A phenylalanine sits on a helix of the target, with an arginine about one turn before it and a lysine one turn after, so that a nonpolar ring lies between positive charges. The target is a metal-dependent hydrolase from unclassified Actinomycetes, possibly a single domain of it, and its partner is a 78-residue minibinder. All structures and effects described here come from computation rather than experiment.

Target sequence: MSSQQPPKIEIRRSKRRRRTVSAYRDGETVVILMPASTPRSQEQEIVDEMVQRLDRTDPRQKPSDEALLERAQFLASKYLQTTLDPFSIRWVTNQQSRWGSCTPADRSIRISHRLQPMPQFVVDYVVLHELAHLLVPDHSADFKGLMDRYPQSVRAQGYLEGWAAAKG

Starting binder: RRRRREIRRAIEEFLERFRNGGGFITFDDFLDEFGIDEDEVLDLLEDEAARNPNEFQEDIDFLLFIIARRRRRRRRRR

Predicted complex (target, then binder):
Amino acid sequence: MSSQQPPKIEIRRSKRRRRTVSAYRDGETVVILMPASTPRSQEQEIVDEMVQRLDRTDPRQKPSDEALLERAQFLASKYLQTTLDPFSIRWVTNQQSRWGSCTPADRSIRISHRLQPMPQFVVDYVVLHELAHLLVPDHSADFKGLMDRYPQSVRAQGYLEGWAAAKG
Amino acid sequence: RRRRREIRRAIEEFLERFRNGGGFITFDDFLDEFGIDEDEVLDLLEDEAARNPNEFQEDIDFLLFIIARRRRRRRRRR
């Protein structure tokens, strides 16, 4: 749900940053990273510009899906002990009844955007769950065996169950 | 050394954004944003892997995996 309230702004100055300014959202807070040498007289203008850029950023930009792919490839290597390439993975906005899906016939995976504010171990669990379907299409003992390799499985399931219960 | 401390802080900021659900950015985005190169990250990660066995091991494994794969891709294009 989008809010009309102004975001909280946290400014972090760094001596190691030479010229770049960067921004990201952390919950309701916008974090602005800037060079320590940035004149204070320019600070507000920079903050305003970066907030405006964050508001205009298209959430469907390829870098976000590409980063998801990087993570998925790592999870397959570490926990499933195999390379599953080729496969595709992307964020989707049209899944409200489940957190992810896998179409083994074309080796495509969809991950619900609703996971984006959740801790990484929860996102990793859902991604790993769908990756496992490229190896075992049903929820058999073999599938459960694969998921048991991920030590955060029970913790992630509890988080998702708690999230669903809070939503009613 | 001061440069190593700066790179460590940059890695921590990258991983913190990742963990806090601030969106997924690529490793290339990270390198560009902080003005560091892949070799500087790799040198630090190898030292950390030798010294800190538990708390950040998955994060270290993730970054090492990315770097190894990038190097494999560059070698295959020659």

That ring is target Phe74, between Arg71 and Lys78. The binder's fourth helix lies across it, presenting Glu58, Asp61, Phe62 and Phe65. Every mutation is made in the binder and compared with the template, the best design up to that point.

## Trial 1: Two glutamates

With E33A and E58R, the modelled interface deteriorates sharply, and no reliable pose emerges. Binder Glu33, in the second helix, only grazes target Arg17 and Leu33. Glu58, however, forms a salt bridge with target Arg71, hydrogen-bonds to Tyr79 and rests on Phe74. An arginine here would face a like charge, a plausible cause, though the mutations are not tested separately.

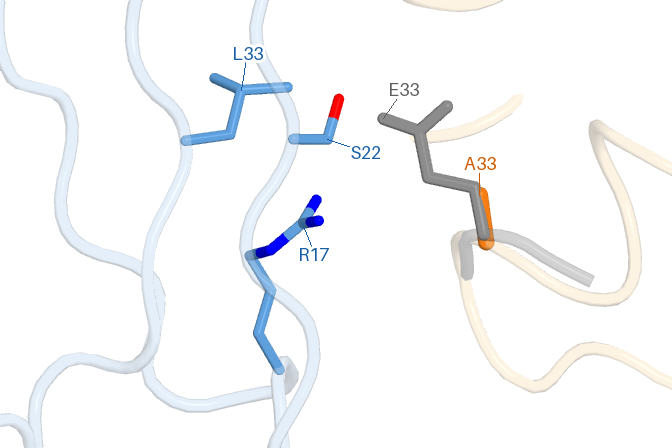
E33A near target Arg17, Ser22 and Leu33, with the old side chain gray, the new one orange and target residues blue. Only one of the repeated predictions is pictured each time, with dashes for its possible hydrogen bonds; only those that persist from model to model count as bonds in the text.

## Trial 2: Around the central ring

F34M, D61W and F65V greatly underperform in silico, leaving the binder's placement uncertain. In the template, binder Phe34 just brushes target Arg16, Asp61 pairs with target Lys78, and Phe65 covers target Gln73, Phe74 and Ser77. Tryptophan cannot supply the salt bridge and valine offers much less surface, so either could contribute.

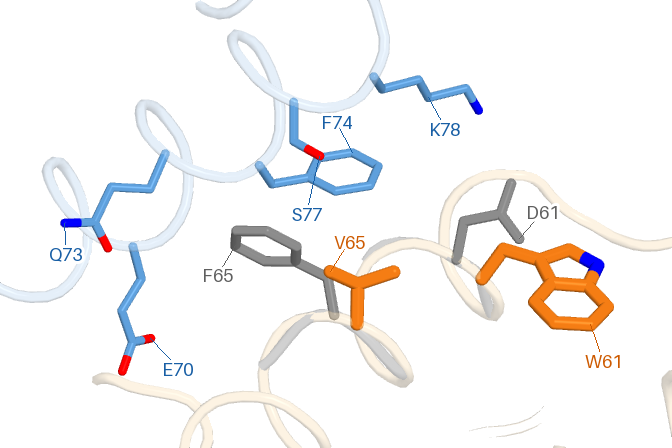
F65V and D61W beside target Gln73, Phe74, Ser77 and Lys78.

## Trial 3: First helix and following loop

E13R and I25S improve the modelled interface, and this variant becomes the template. The contacts do not explain the gain: binder position 13 has no stable partner before or after, and loop position 25 stays at the fringe of target Ala67.

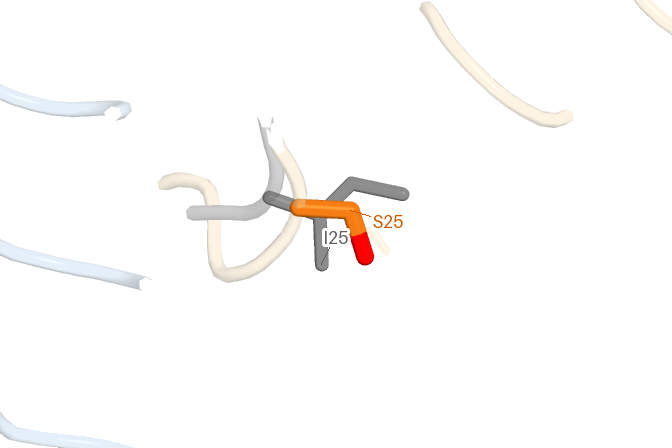
I25S, with no target residue near enough to be drawn.

## Trial 4: Aromatics in a loop

The pair I36Y and D37W performs far worse in silico, with no dependable pose. Both original residues lie in the loop after the second helix and skim target Arg16. Bulky rings may fit this loop poorly, and losing the aspartate may weaken attraction to the arginine.

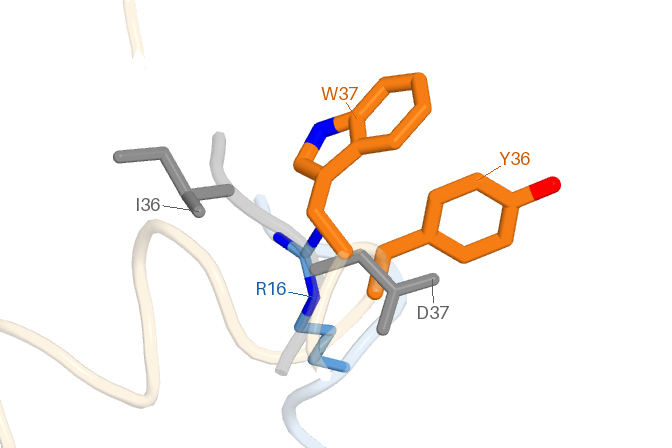
I36Y and D37W near target Arg16.

## Trial 5: Two leucines

The modelled interface deteriorates with G22L and D32L. Binder loop position 22 makes no lasting contact in either form. In the second helix, Asp32 lies against target Arg17 and forms a salt bridge, whereas Leu32 finds no regular partner. The pose shifts, and binder Asp29 loses its hydrogen bond to target Ser22. Removing the charge pair probably contributes.

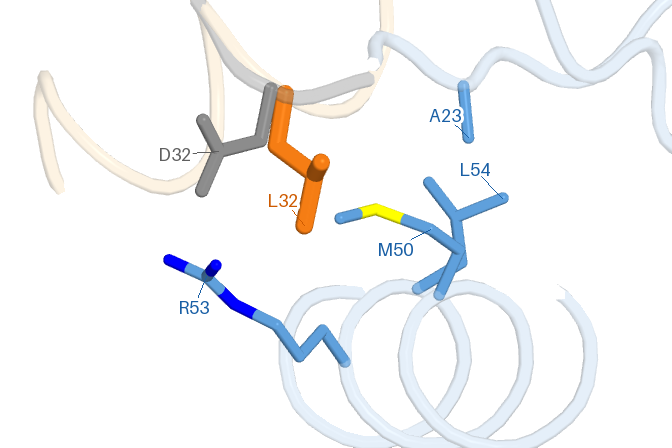
D32L with target Ala23, Met50, Arg53 and Leu54.

## Trial 6: Charged side chains

Together, N20R, G35D and D61E outperform the template in silico and are carried forward. Binder Gly35 scarcely reaches target Arg16, but Asp35 hydrogen-bonds to Ser14, makes a backbone hydrogen bond with Arg16, lies against Arg16 and Leu33, and pairs with Arg17. An acid suits this basic loop and may be the main contributor.

Binder Arg20 gains only a glancing contact with target Gln116, and Glu61 preserves the aspartate's contacts with Phe74 and Lys78. Elsewhere, binder Glu58 also reaches Lys78, and Phe34 settles on target Tyr24.

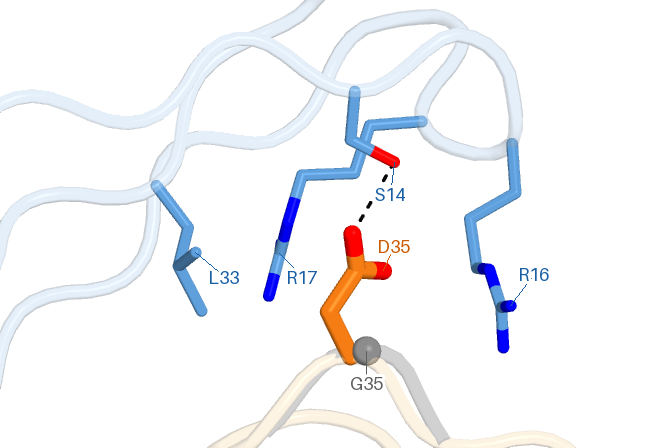
G35D among target Ser14, Arg16, Arg17 and Leu33.

## Trial 7: Loop glycines and Phe34

G21T, G23H and F34L leave the modelled interface about as good as before, and the template stays. Binder Gly21 and Gly23 make main-chain hydrogen bonds with target Gln116 and Ser64, respectively. In the shifted pose, Thr21 makes a backbone hydrogen bond with Ser64, while His23 is unengaged and Leu34 leaves target Tyr24. New packing, of binder Arg13 on Tyr24 and Phe18 on target Ala67 and Glu70, may offset the losses.

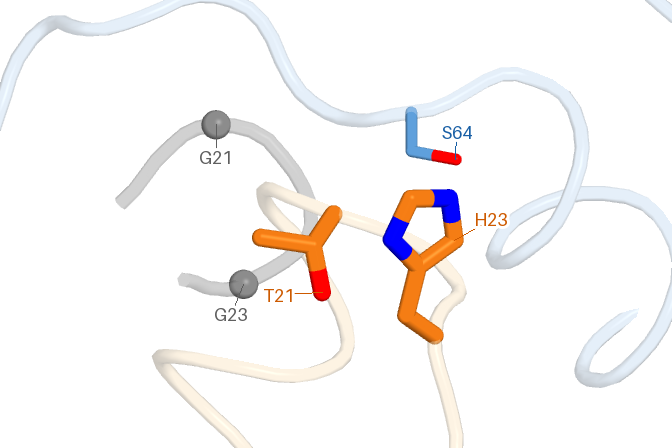
G21T and G23H near target Ser64.

## Trial 8: Positions 17, 18 and 34

R17Y, F18H and F34L underperform by a wide margin in silico. Binder Arg17 has no consistent partner, and Tyr17 merely grazes target Tyr24. Next to it in the first helix, Phe18 rests on target Arg71, whereas the smaller, more polar His18 meets Ala67. Leu34 again leaves Tyr24, the pose shifts, and binder Asp32 and Asp35 lose bonds to target Arg17. Since F34L is tolerated in trial 7, suspicion falls on the first helix.

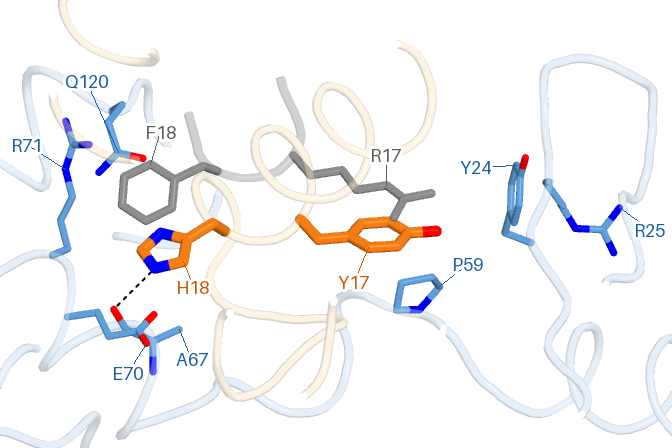
F18H and R17Y with target Tyr24, Ala67, Glu70 and Arg71.

## Trial 9: Two phenylalanines

Under F18Y and F62M, the modelled interface deteriorates severely. Binder Tyr18 keeps the original contact with target Arg71. Phe62 spans target Arg71 and Phe74, but Met62 retains only Phe74. A flat ring probably covers the arginine's long side chain better than a flexible methionine does, although the hydroxyl added at position 18 may also carry a cost.

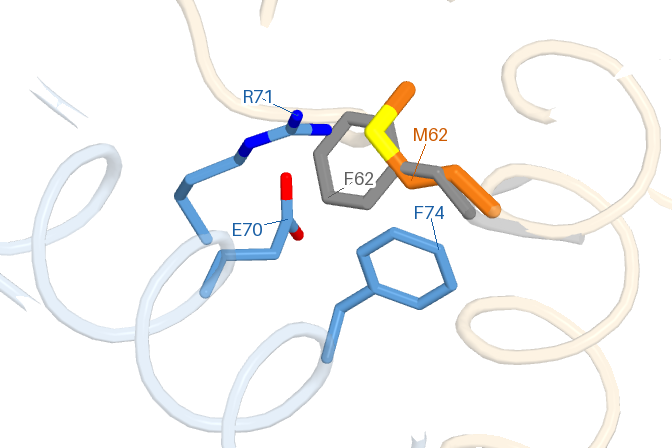
F62M beside target Glu70, Arg71 and Phe74.

## Trial 10: Tryptophans and an asparagine

Combining R3W, R17W and I66N gives a far poorer result in silico and no trustworthy pose. In the template, binder Arg3 sits near the like charge of target Arg16, binder Arg17 is unengaged, and Ile66 lies against target Glu70. Any relief from repulsion may be outweighed by the bulky rings or by asparagine, which is polar and poorly suited to a helix.

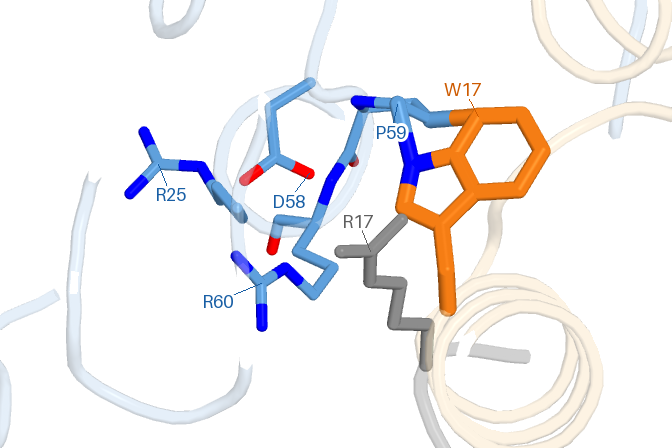
R17W with target Arg25, Asp58, Pro59 and Arg60.

## Trial 11: Loop glycines and Arg69

G21L, G22I and R69Y underperform in silico. Binder Leu21 gives up glycine's main-chain bond to target Gln116 and only brushes Arg60. Ile22 trades a faint contact with target Trp91 for packing on Arg71 and Gln120. Tyr69 loses the arginine's salt bridge to target Asp85 and most of its contact with Gln73. Binder Glu58 also parts from target Lys78 and Tyr79, so the new packing apparently fails to repay the lost polar bonds.

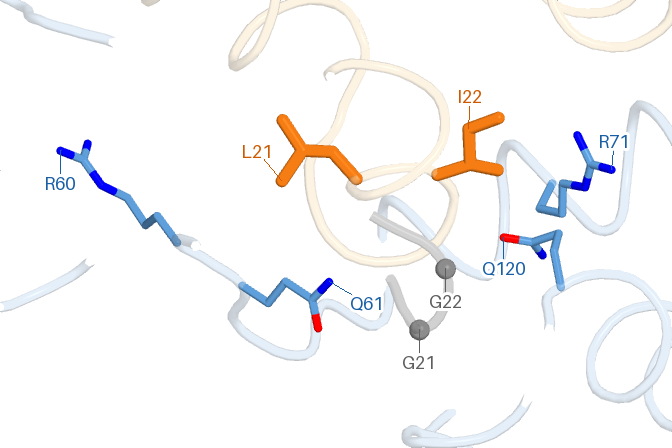
G21L and G22I near target Arg60, Gln61, Arg71 and Gln120.

## Trial 12: Positions 24 and 58

The modelled interface deteriorates steeply with F24L and E58R, and the pose is unresolved. Binder Phe24 lies along target Gln61, Lys62 and Pro63, which leucine may cover less well. Glu58 bridges target Arg71 and Lys78. Both variants carrying E58R lose a definite pose, which suggests, without isolating the effect, that a positive charge is unwelcome here.

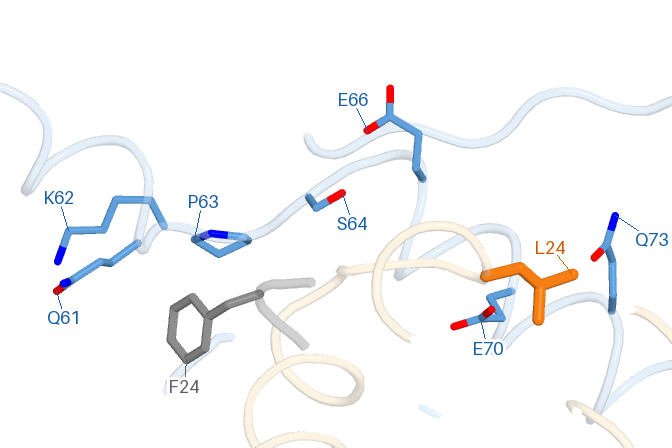
F24L near target Gln61, Lys62 and Pro63.

## Trial 13: Positions 13, 36 and 66

R13E, I36S and I66L fall short of the template in silico. In this template, binder Arg13 forms a salt bridge with target Asp26, and Ile36 makes a backbone hydrogen bond with target Arg16. Glu13 and Ser36 keep neither, and the binder adopts a different pose, plausibly in part because Glu13 would repel Asp26. Leu66, like isoleucine, rests on target Glu70.

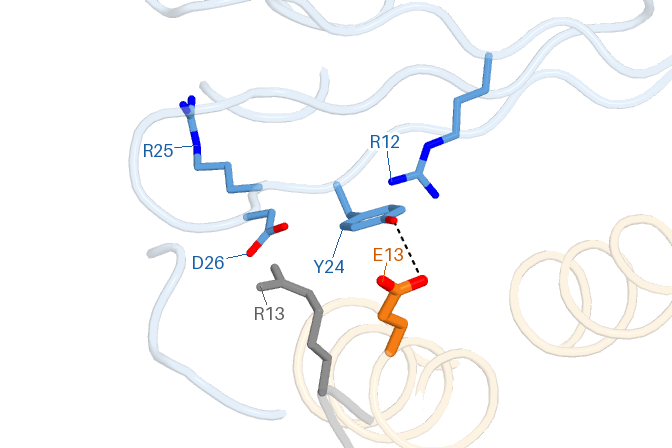
R13E with target Arg12, Tyr24, Arg25 and Asp26.

## Trial 14: Position 66 alone

By itself, I66L improves the modelled interface and gives the new template. The contact with target Glu70 persists, while binder Arg69 switches its salt bridge from target Asp85 to Glu70 and Phe18 gains target Ala67. This comes despite binder Phe34 leaving target Tyr24 and Asp35 losing its salt bridge to target Arg17. Leucine, unbranched at its β-carbon, may sit more comfortably in the helix. The setback in trial 13 therefore probably stems from R13E, I36S or both.

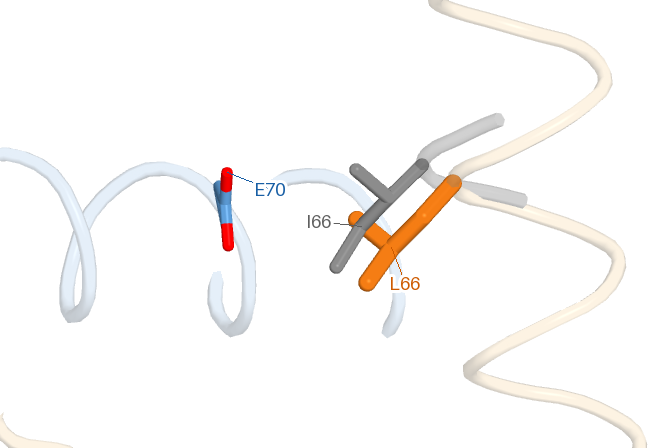
I66L against target Glu70.

## Trial 15: Along the fourth helix

F65S and R69L underperform heavily in silico. Binder Phe65 covers target Gln73, Phe74 and Ser77, while the small Ser65 hardly reaches Gln73. Leu69 lies against target Leu69 and Gln73 but cannot reproduce the arginine's salt bridge to Glu70 or hydrogen bond to Gln73. The pose shifts, separating binder Glu58 from target Arg71. As in trial 2, shrinking position 65 accompanies a large loss, suggesting that the ring's breadth matters.

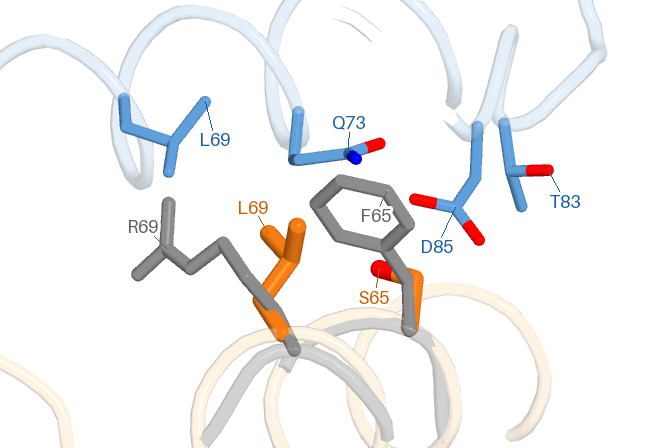
R69L and F65S near target Leu69, Gln73, Thr83 and Asp85.

## Trial 16: Loop and second helix

With F24Y, T26S and E33F, the modelled interface improves, and all three are kept. Binder Glu33 has no stable partner, but Phe33 lies on target Ser22 and Tyr24 and makes backbone hydrogen bonds with Arg17 and Ser22. Binder Tyr24 gives up the phenylalanine's contacts with target Gln61, Lys62 and Pro63, and Ser26 keeps target Glu66 but not Glu70. As the pose shifts, binder Arg2 and Glu6 pair with target Glu10 and Arg12, respectively. Aromatic packing on the strand is a plausible, though unisolated, source of the gain.

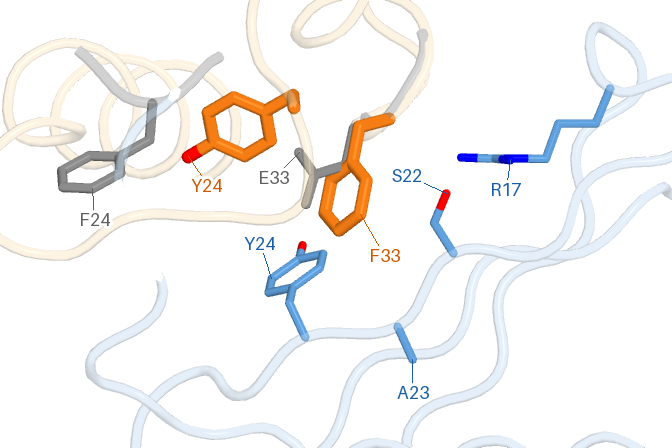
E33F and F24Y with target Arg17, Ser22, Ala23 and Tyr24.

## What the target asks of a binder

The best design is that of trial 16, carrying E13R, N20R, F24Y, I25S, T26S, E33F, G35D, D61E and I66L. It far outperforms the starting binder in silico, and its interface is predicted with confidence.

Final binder: RRRRREIRRAIERFLERFRRGGGYSSFDDFLDFFDIDEDEVLDLLEDEAARNPNEFQEDIEFLLFLIARRRRRRRRRR

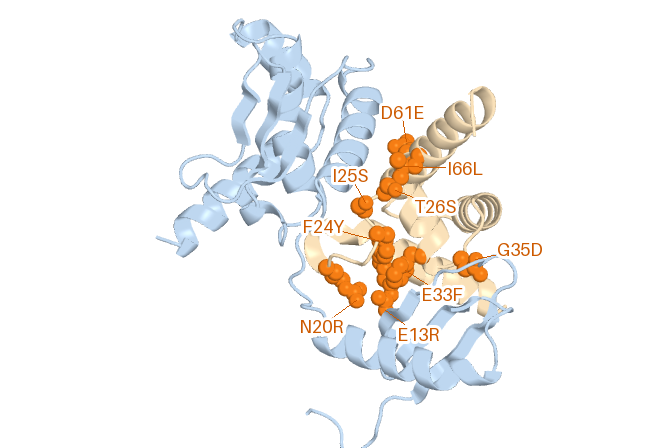
The final complex, with the target pale blue, the binder pale orange and side chains that differ from the start as orange spheres.

The predictions favor aromatic rings flanked by complementary charges. Binder Phe62 and Phe65 cover target Phe74, while Phe18 lies among target Ala67, Leu68, Arg71, Trp91, Gln120 and Val123. Acids at binder positions 58 and 61 answer target Arg71 and Lys78. Leucine at 66, the only mutation tested alone, rests on target Glu70, which pairs with binder Arg17 and Arg69.

At the target's strands and basic loop, the models favor binder phenylalanines at 33 and 34 against Tyr24, although the latter appears replaceable. They also favor aspartates at 32 and 35 beside target Ser14, Arg16 and Arg17, and arginine over glutamate at 13.

With the caution that these changes come in groups, the predictions disfavor a positive charge at binder position 58, replacing the phenylalanines at 18, 62 or 65, and removing the charge at 32, 61 or 69. Bulky aromatics at 17, 36 and 37 and large aliphatic side chains at 22 likewise appear only in variants that underperform in silico.